Our target was a DinB family protein from a Gemmatimonadota bacterium, possibly just one domain of it: MLPTLLHHLIWADLRTASALDSIAEPPAELLRTWGHLLAAEATWLARLAGREPEVPIWPTLDREACRALMVRNHDELRRWAAAPSADLDATVAYANSRGTRFENRVSDILHHVAMHGMYHRGQVAQEVRRLGGEPVSTDLIFYLREQ

We started from this 94-residue minibinder: SLEEEFEKELEKFLEKFEKIGEFFEKNGGSFGKNDLEAFKDFLRQFMETLKQMMGNLEEAIRFIRTFSELFLEDMEDEYGENEEFKKLLKKLMN

The predicted pose of the binder on its target:
Amino acid sequence: MLPTLLHHLIWADLRTASALDSIAEPPAELLRTWGHLLAAEATWLARLAGREPEVPIWPTLDREACRALMVRNHDELRRWAAAPSADLDATVAYANSRGTRFENRVSDILHHVAMHGMYHRGQVAQEVRRLGGEPVSTDLIFYLREQ
Amino acid sequence: SLEEEFEKELEKFLEKFEKIGEFFEKNGGSFGKNDLEAFKDFLRQFMETLKQMMGNLEEAIRFIRTFSELFLEDMEDEYGENEEFKKLLKKLMN
Repeated sequence: MLPTLLHHLIWADLRTASALDSIAEPPAELLRTWGHLLAAEATWLARLAGREPEVPIWPTLDREACRALMVRNHDELRRWAAAPSADLDATVAYANSRGTRFENRVSDILHHVAMHGMYHRGQVAQEVRRLGGEPVSTDLIFYLREQ
Repeated sequence: SLEEEFEKELEKFLEKFEKIGEFFEKNGGSFGKNDLEAFKDFLRQFMETLKQMMGNLEEAIRFIRTFSELFLEDMEDEYGENEEFKKLLKKLMN
């Protein structure tokens, strides 16, 4: 159920941002990982829209810029979560960073975005815990229990 | 059987994920051996959940193949400047 996975992604990103707020002076590497997660979302969303990505895949963003990017990503993801099945089953053509052309089903790309986010949110949560912050669960099963 | 084909494709993906995780562990990543095994178990459960949500075994097999390809493409985009890692990715794409 793709809409459920997209709403989980949005919920999980918000909880991860809250966990990052528990670290007063996050190391640059932690912000880089968080910024990458958000940039990957934005890159795939741009490809879905037929646009060129507006941010590099490993951006240098401060906390405020990360929050702004997250909000923009989530606005687009909410629109996809509400999209008709016909739009989700459609194929989109895009070029990767090397210029190689692909065609993929929209739903396949969106499932991939959700999974990629889970991987990097795990990395952020581990680092927040290591730094003595307040980590949060973003697991899909935990999310489903809260619904 | 289609169930056996799904299990075969899932194990192929988990092996690719494992080899990539071992590369990052060896090169100073945050993955320990126990952490890698725990995340593989999570991925297995995640893929089984998606299979049930899709309700179609042929579609689940197609999905995991496509997902594996997108995963490797992302890894190349994210880390492909490292020549040793690029060689690993070429092996896994075959």

The site was mostly helical. The binder's helix 2 laid greasy side chains against the target's M115, M118, Y119 and L140. Helix 3 crossed the target's D108, H111 and H112, then brought several acidic residues toward its H36, R47, R98 and H116. Nothing here was measured: every structure and outcome came from prediction. Each design made swaps in the best binder so far, the working design, and was compared with it.

## Design 1: position 35

The D35→F variant, modelled with the target, was seemingly a stronger binder and became the working design. On helix 2, the aspartate had only grazed the target's Q126, and the phenylalanine only grazed Y119 and Q123. But the pose shifted, bringing binder A38 against target Q123 and binder F42 against target Y119. The benefit may have come from that reseating.

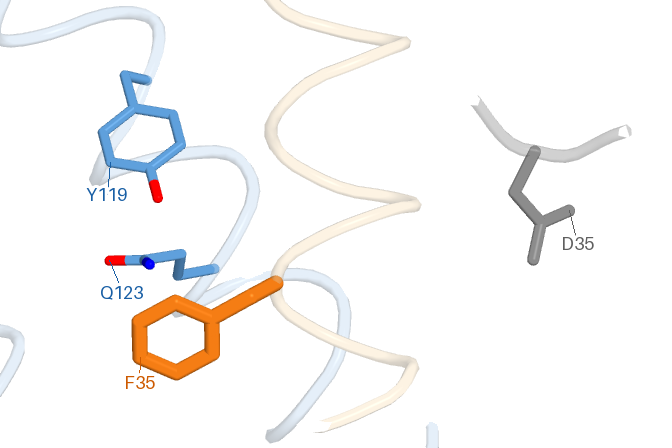
D35→F near target Y119 and Q123, with the old binder laid onto the new pose, the old side chain gray, the new one orange and target residues blue. Throughout, dashed lines are the polar contacts of just the one model drawn; the text counts only contacts that most of the models share.

## Design 2: positions 38, 59, 73 and 77

The prediction marked A38→M/E59→D/E73→Q/D77→N as affinity-reducing, so it was dropped. The pose moved, and the methionine lost alanine's contact with target Q123. On helix 3, both new amides made hydrogen bonds, but neither could keep its predecessor's salt bridge to target R98. Losing those charges plausibly contributed.

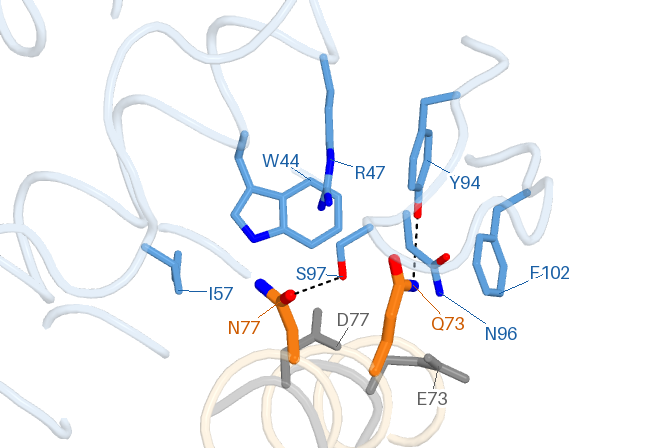
E73→Q/D77→N with target residues including Y94, N96, S97 and F102.

## Design 3: positions 38, 42, 70 and 74

With A38→D/F42→L/L70→K/D74→H, predicted affinity fell sharply. The complex could not be modelled reliably, so we had only the old contacts to go on. Binder F42 had rested on target M115 and Y119, L70 on H112, and D74 had hydrogen-bonded to W44 and H112. Perhaps too much changed where the fit was close, and we kept none of it.

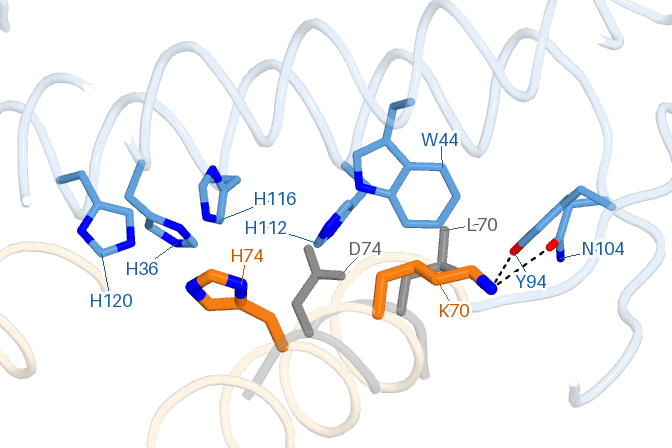
L70→K/D74→H with target residues including W44, H112 and H116.

## Design 4: positions 52, 62, 78 and 79

As for Q52→L/R62→K/E78→F/Y79→F, it was predicted to bind far more loosely and was discarded. Binder E78, at the end of helix 3, had hydrogen-bonded to the target's H36, H116 and H120. Phenylalanine cannot make those bonds, and it lay against W58 instead. That was my main suspect, although the lysine also gave up arginine's salt bridge to target D108.

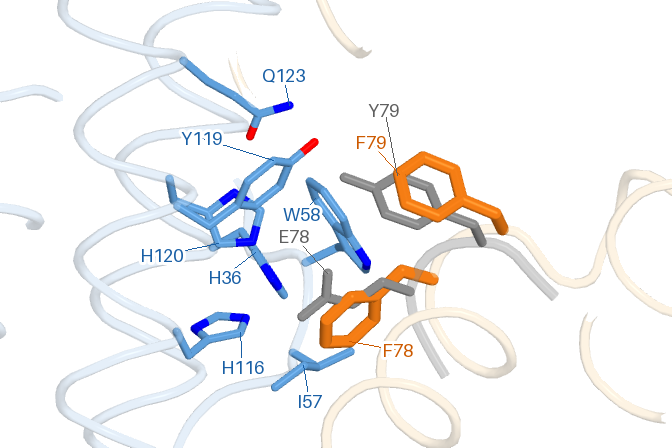
E78→F/Y79→F with target residues including H36, W58, H116 and H120.

## Design 5: positions 49, 66, 67 and 77

Next came T49→Y/T66→V/F67→L/D77→S: predicted binding improved, and all four swaps were carried forward. On helix 2, tyrosine kept threonine's contacts with target L5, M115 and L140, reached M1, and hydrogen-bonded to H111. A ring tipped with a hydroxyl seemed suited to this greasy patch with its polar edge. Valine and leucine kept their predecessors' partners, while serine lost the bridge to target R98. No swap was tested alone, so the credit stayed shared.

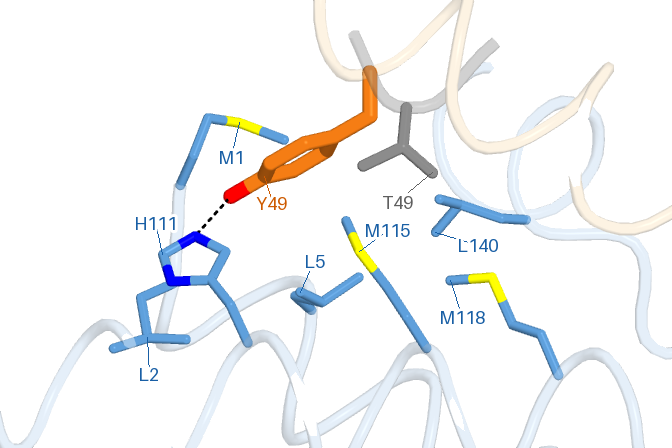
T49→Y with target residues including M1, L5, H111, M115 and L140.

## Design 6: position 67

In the modelled complex, the L67→M variant seemed no different as a binder, and leucine stayed. The flexible methionine on helix 3 traded the target's H112 and M115 for D108 and H111, apparently an even exchange.

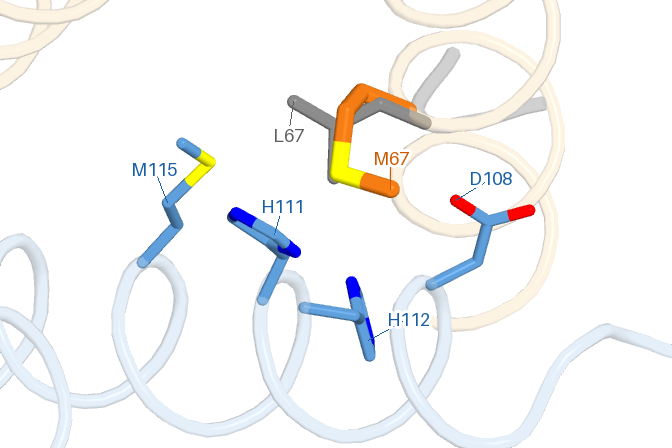
L67→M with target D108, H111, H112 and M115.

## Design 7: positions 35, 62, 74 and 76

F35→Q/R62→K/D74→E/E76→L was computed to be roughly affinity-neutral and was not adopted. Glutamine hydrogen-bonded to the target's Y119 and Q123, where phenylalanine had packed. The longer acid at 74 stayed against target H112 but lost its hydrogen bond, and salt bridges to target D108 and R98 disappeared. Either these bonds mattered little, or gains elsewhere offset them.

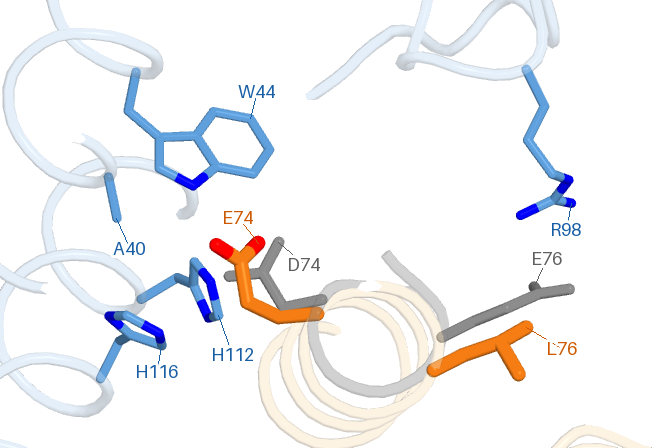
D74→E/E76→L with target residues including R98, H112 and H116.

## Design 8: positions 63, 67 and 70

Predicted affinity went far down with F63→Y/L67→Y/L70→W, and we set it aside. Along helix 3, both tyrosines kept the old partners, while tryptophan added the target's N104, D108 and I109. Yet binder F71 came off target H112, and binder E73 off F102. The extra bulk may have disturbed the seating of the helix. Touching more of the target did not guarantee a better fit.

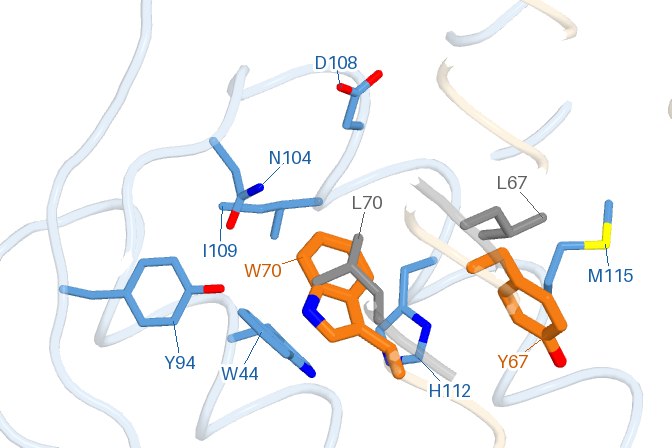
L67→Y/L70→W with target residues including W44, D108, H112 and M115.

## Design 9: positions 39, 42 and 67

With F39→Y/F42→W/L67→A, the binder was expected to hold the target more loosely, so the working design stood. The tyrosine gained a hydrogen bond to the backbone of target M115, but tryptophan lost Y119 and alanine lost H112. The pose shifted, pulling binder N34 and A38 off the target. Larger rings on one helix and a smaller side chain on the other may have rocked the binder.

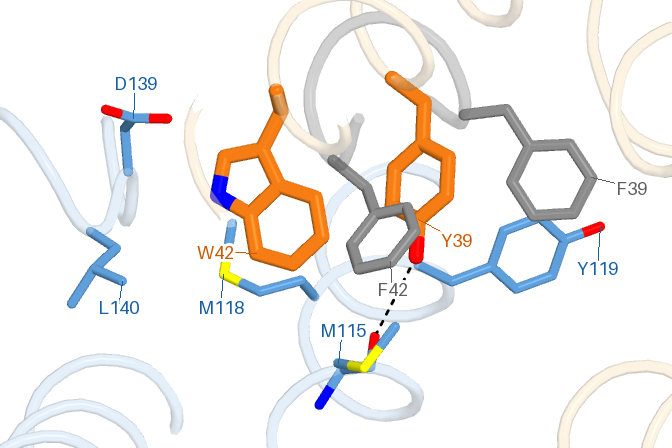
F39→Y/F42→W with target residues including M115, M118 and Y119, the old binder laid onto the new pose.

## Design 10: positions 48, 70 and 75

Then we had E48→R/L70→A/M75→F, where predicted binding worsened greatly, and nothing was kept. Arginine lost glutamate's contact with target I141, and nearby the binder's R44 and Q45 lost their bonds to target D139 and L140. Phenylalanine settled against target Y119. Alanine still touched target W44 and H112, though presumably with much less surface than leucine.

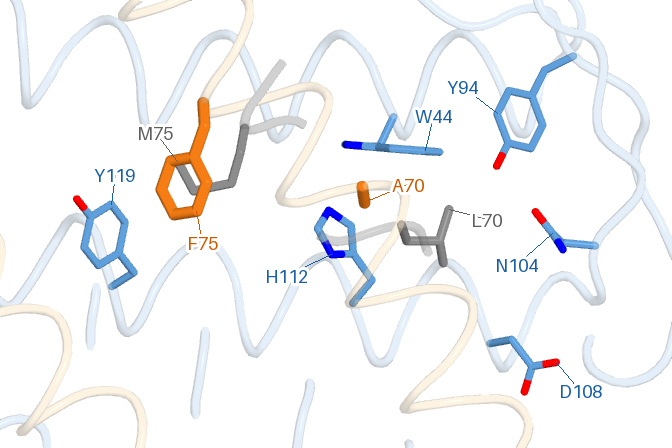
L70→A/M75→F with target residues including W44, H112 and Y119.

## Design 11: positions 44, 70 and 74

The R44→K/L70→F/D74→V variant looked like a much weaker binder in the model and was dropped. Lysine preserved the salt bridge to target D139, which pointed suspicion toward helix 3. There, phenylalanine lost target W44, valine could not hydrogen-bond to target H112, and binder L67 and F71 both came away from that histidine.

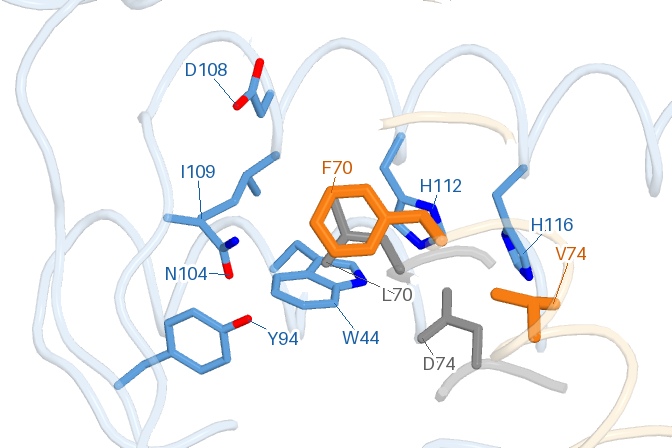
L70→F/D74→V with target residues including W44, D108, H112 and H116.

## Design 12: position 34

N34→T was predicted to be strongly affinity-reducing, so asparagine stayed. Near the start of helix 2, it had rested on target Q126, whereas threonine found no lasting partner. The pose shifted, and binder A38 left target G122 and Q123. Because this swap came alone, we could infer that the asparagine helped seat this end of the helix.

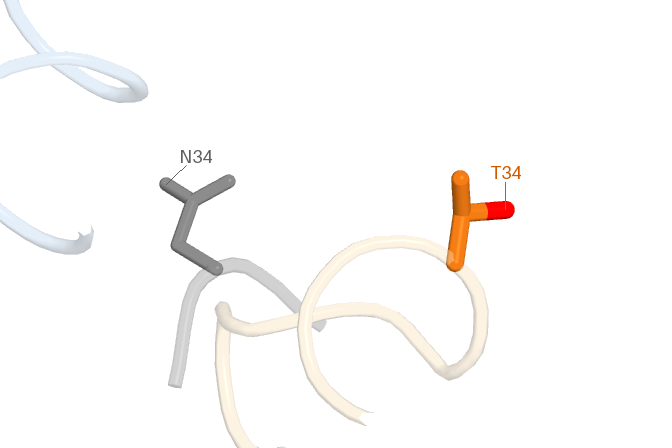
N34→T, with the old binder laid onto the new pose and no target residue close enough to draw.

## Design 13: positions 76, 77 and 80

With E76→M/S77→E/G80→E, predicted affinity went up, giving us a new working design. Serine had only brushed target S97. Glutamate reached further, forming a salt bridge with target R47, hydrogen-bonding to S97 and its backbone, and packing against I57 and N96. Methionine gave up the bridge to target R98, but E80, in the following loop, took it over. Together, the swaps seemed to place the acids better for the two arginines.

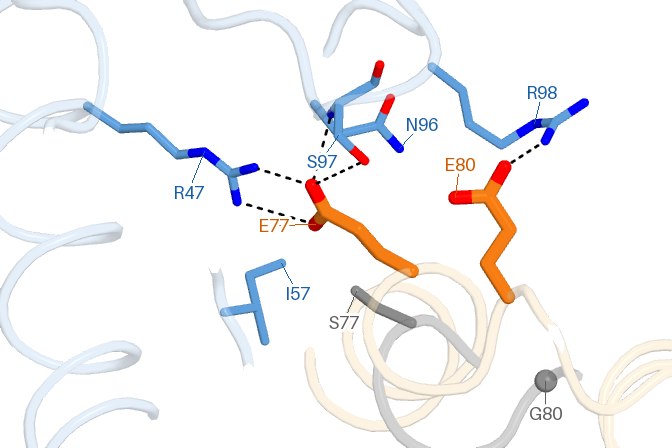
S77→E/G80→E with target R47, I57, N96, S97 and R98.

## Design 14: position 47

As for M47→F, it was predicted to bind more loosely and was not kept. Neither side chain on helix 2 made lasting contact with the target, so direct contacts could not explain this. The effect may have been indirect, since binder F31, N34 and A38 each lost a target partner.

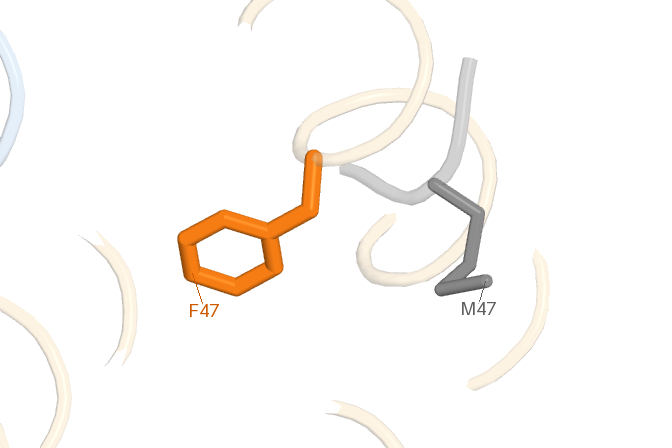
M47→F, with the old binder laid onto the new pose and no target residue near enough to show.

## Design 15: positions 42, 77 and 78

For F42→H/E77→H/E78→D, predicted binding worsened greatly, and the working design stood. The pose shifted, and H42 left the target's M115, M118 and Y119 for D139. Histidine at 77 lost the bridge to target R47, while the shorter acid at 78 kept target H36 but lost H116. Any of these losses could have contributed.

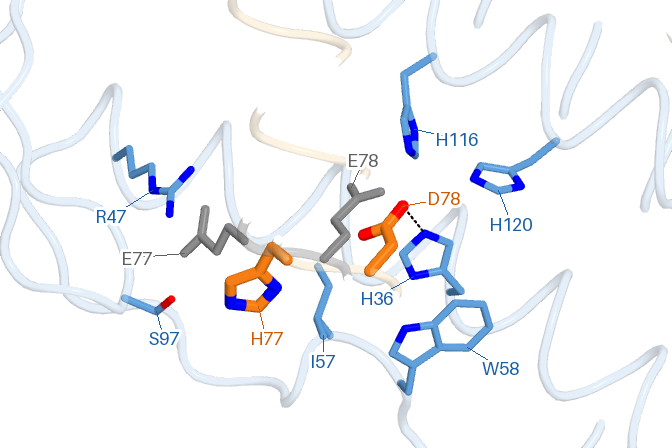
E77→H/E78→D with target residues including H36, R47, S97 and H116.

## What this target wanted

The best binder overall was design 13, with a confidently modelled interface and predicted binding far better than at the start: SLEEEFEKELEKFLEKFEKIGEFFEKNGGSFGKNFLEAFKDFLRQFMEYLKQMMGNLEEAIRFIRVLSELFLEDMMEEYEENEEFKKLLKKLMN

It differed from the starting binder by D35→F/T49→Y/T66→V/F67→L/E76→M/D77→E/G80→E.

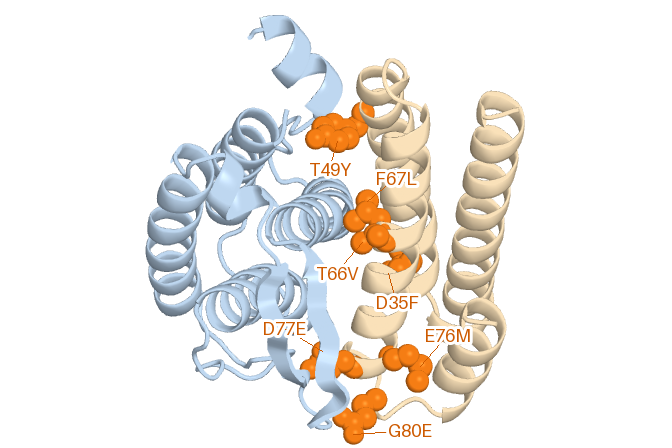
The final complex, with the target pale blue, the binder pale orange and the side chains that differ from the start as orange spheres.

On helix 2, the predictions favored F42 and Y49 over the hydrophobic patch around target M115, with N34 and a small A38 against the target's G122, Q123 and Q126. Position 35 did better with phenylalanine than aspartate, though glutamine passed in combination.

On helix 3, they favored leucine or methionine at 67, leucine at 70, and an acid at 74 beside target H112. Beyond that came glutamates: 77 for target R47 and S97, 78 for H36 and H116, and 80 for R98.

They argued against threonine at 34, phenylalanine at 47, and crowding helix 3 with larger rings. Every design that replaced binder F42, L70 or E78 also fared worse. Those swaps always came with others, so I would preserve all three residues while treating their individual importance as an inference.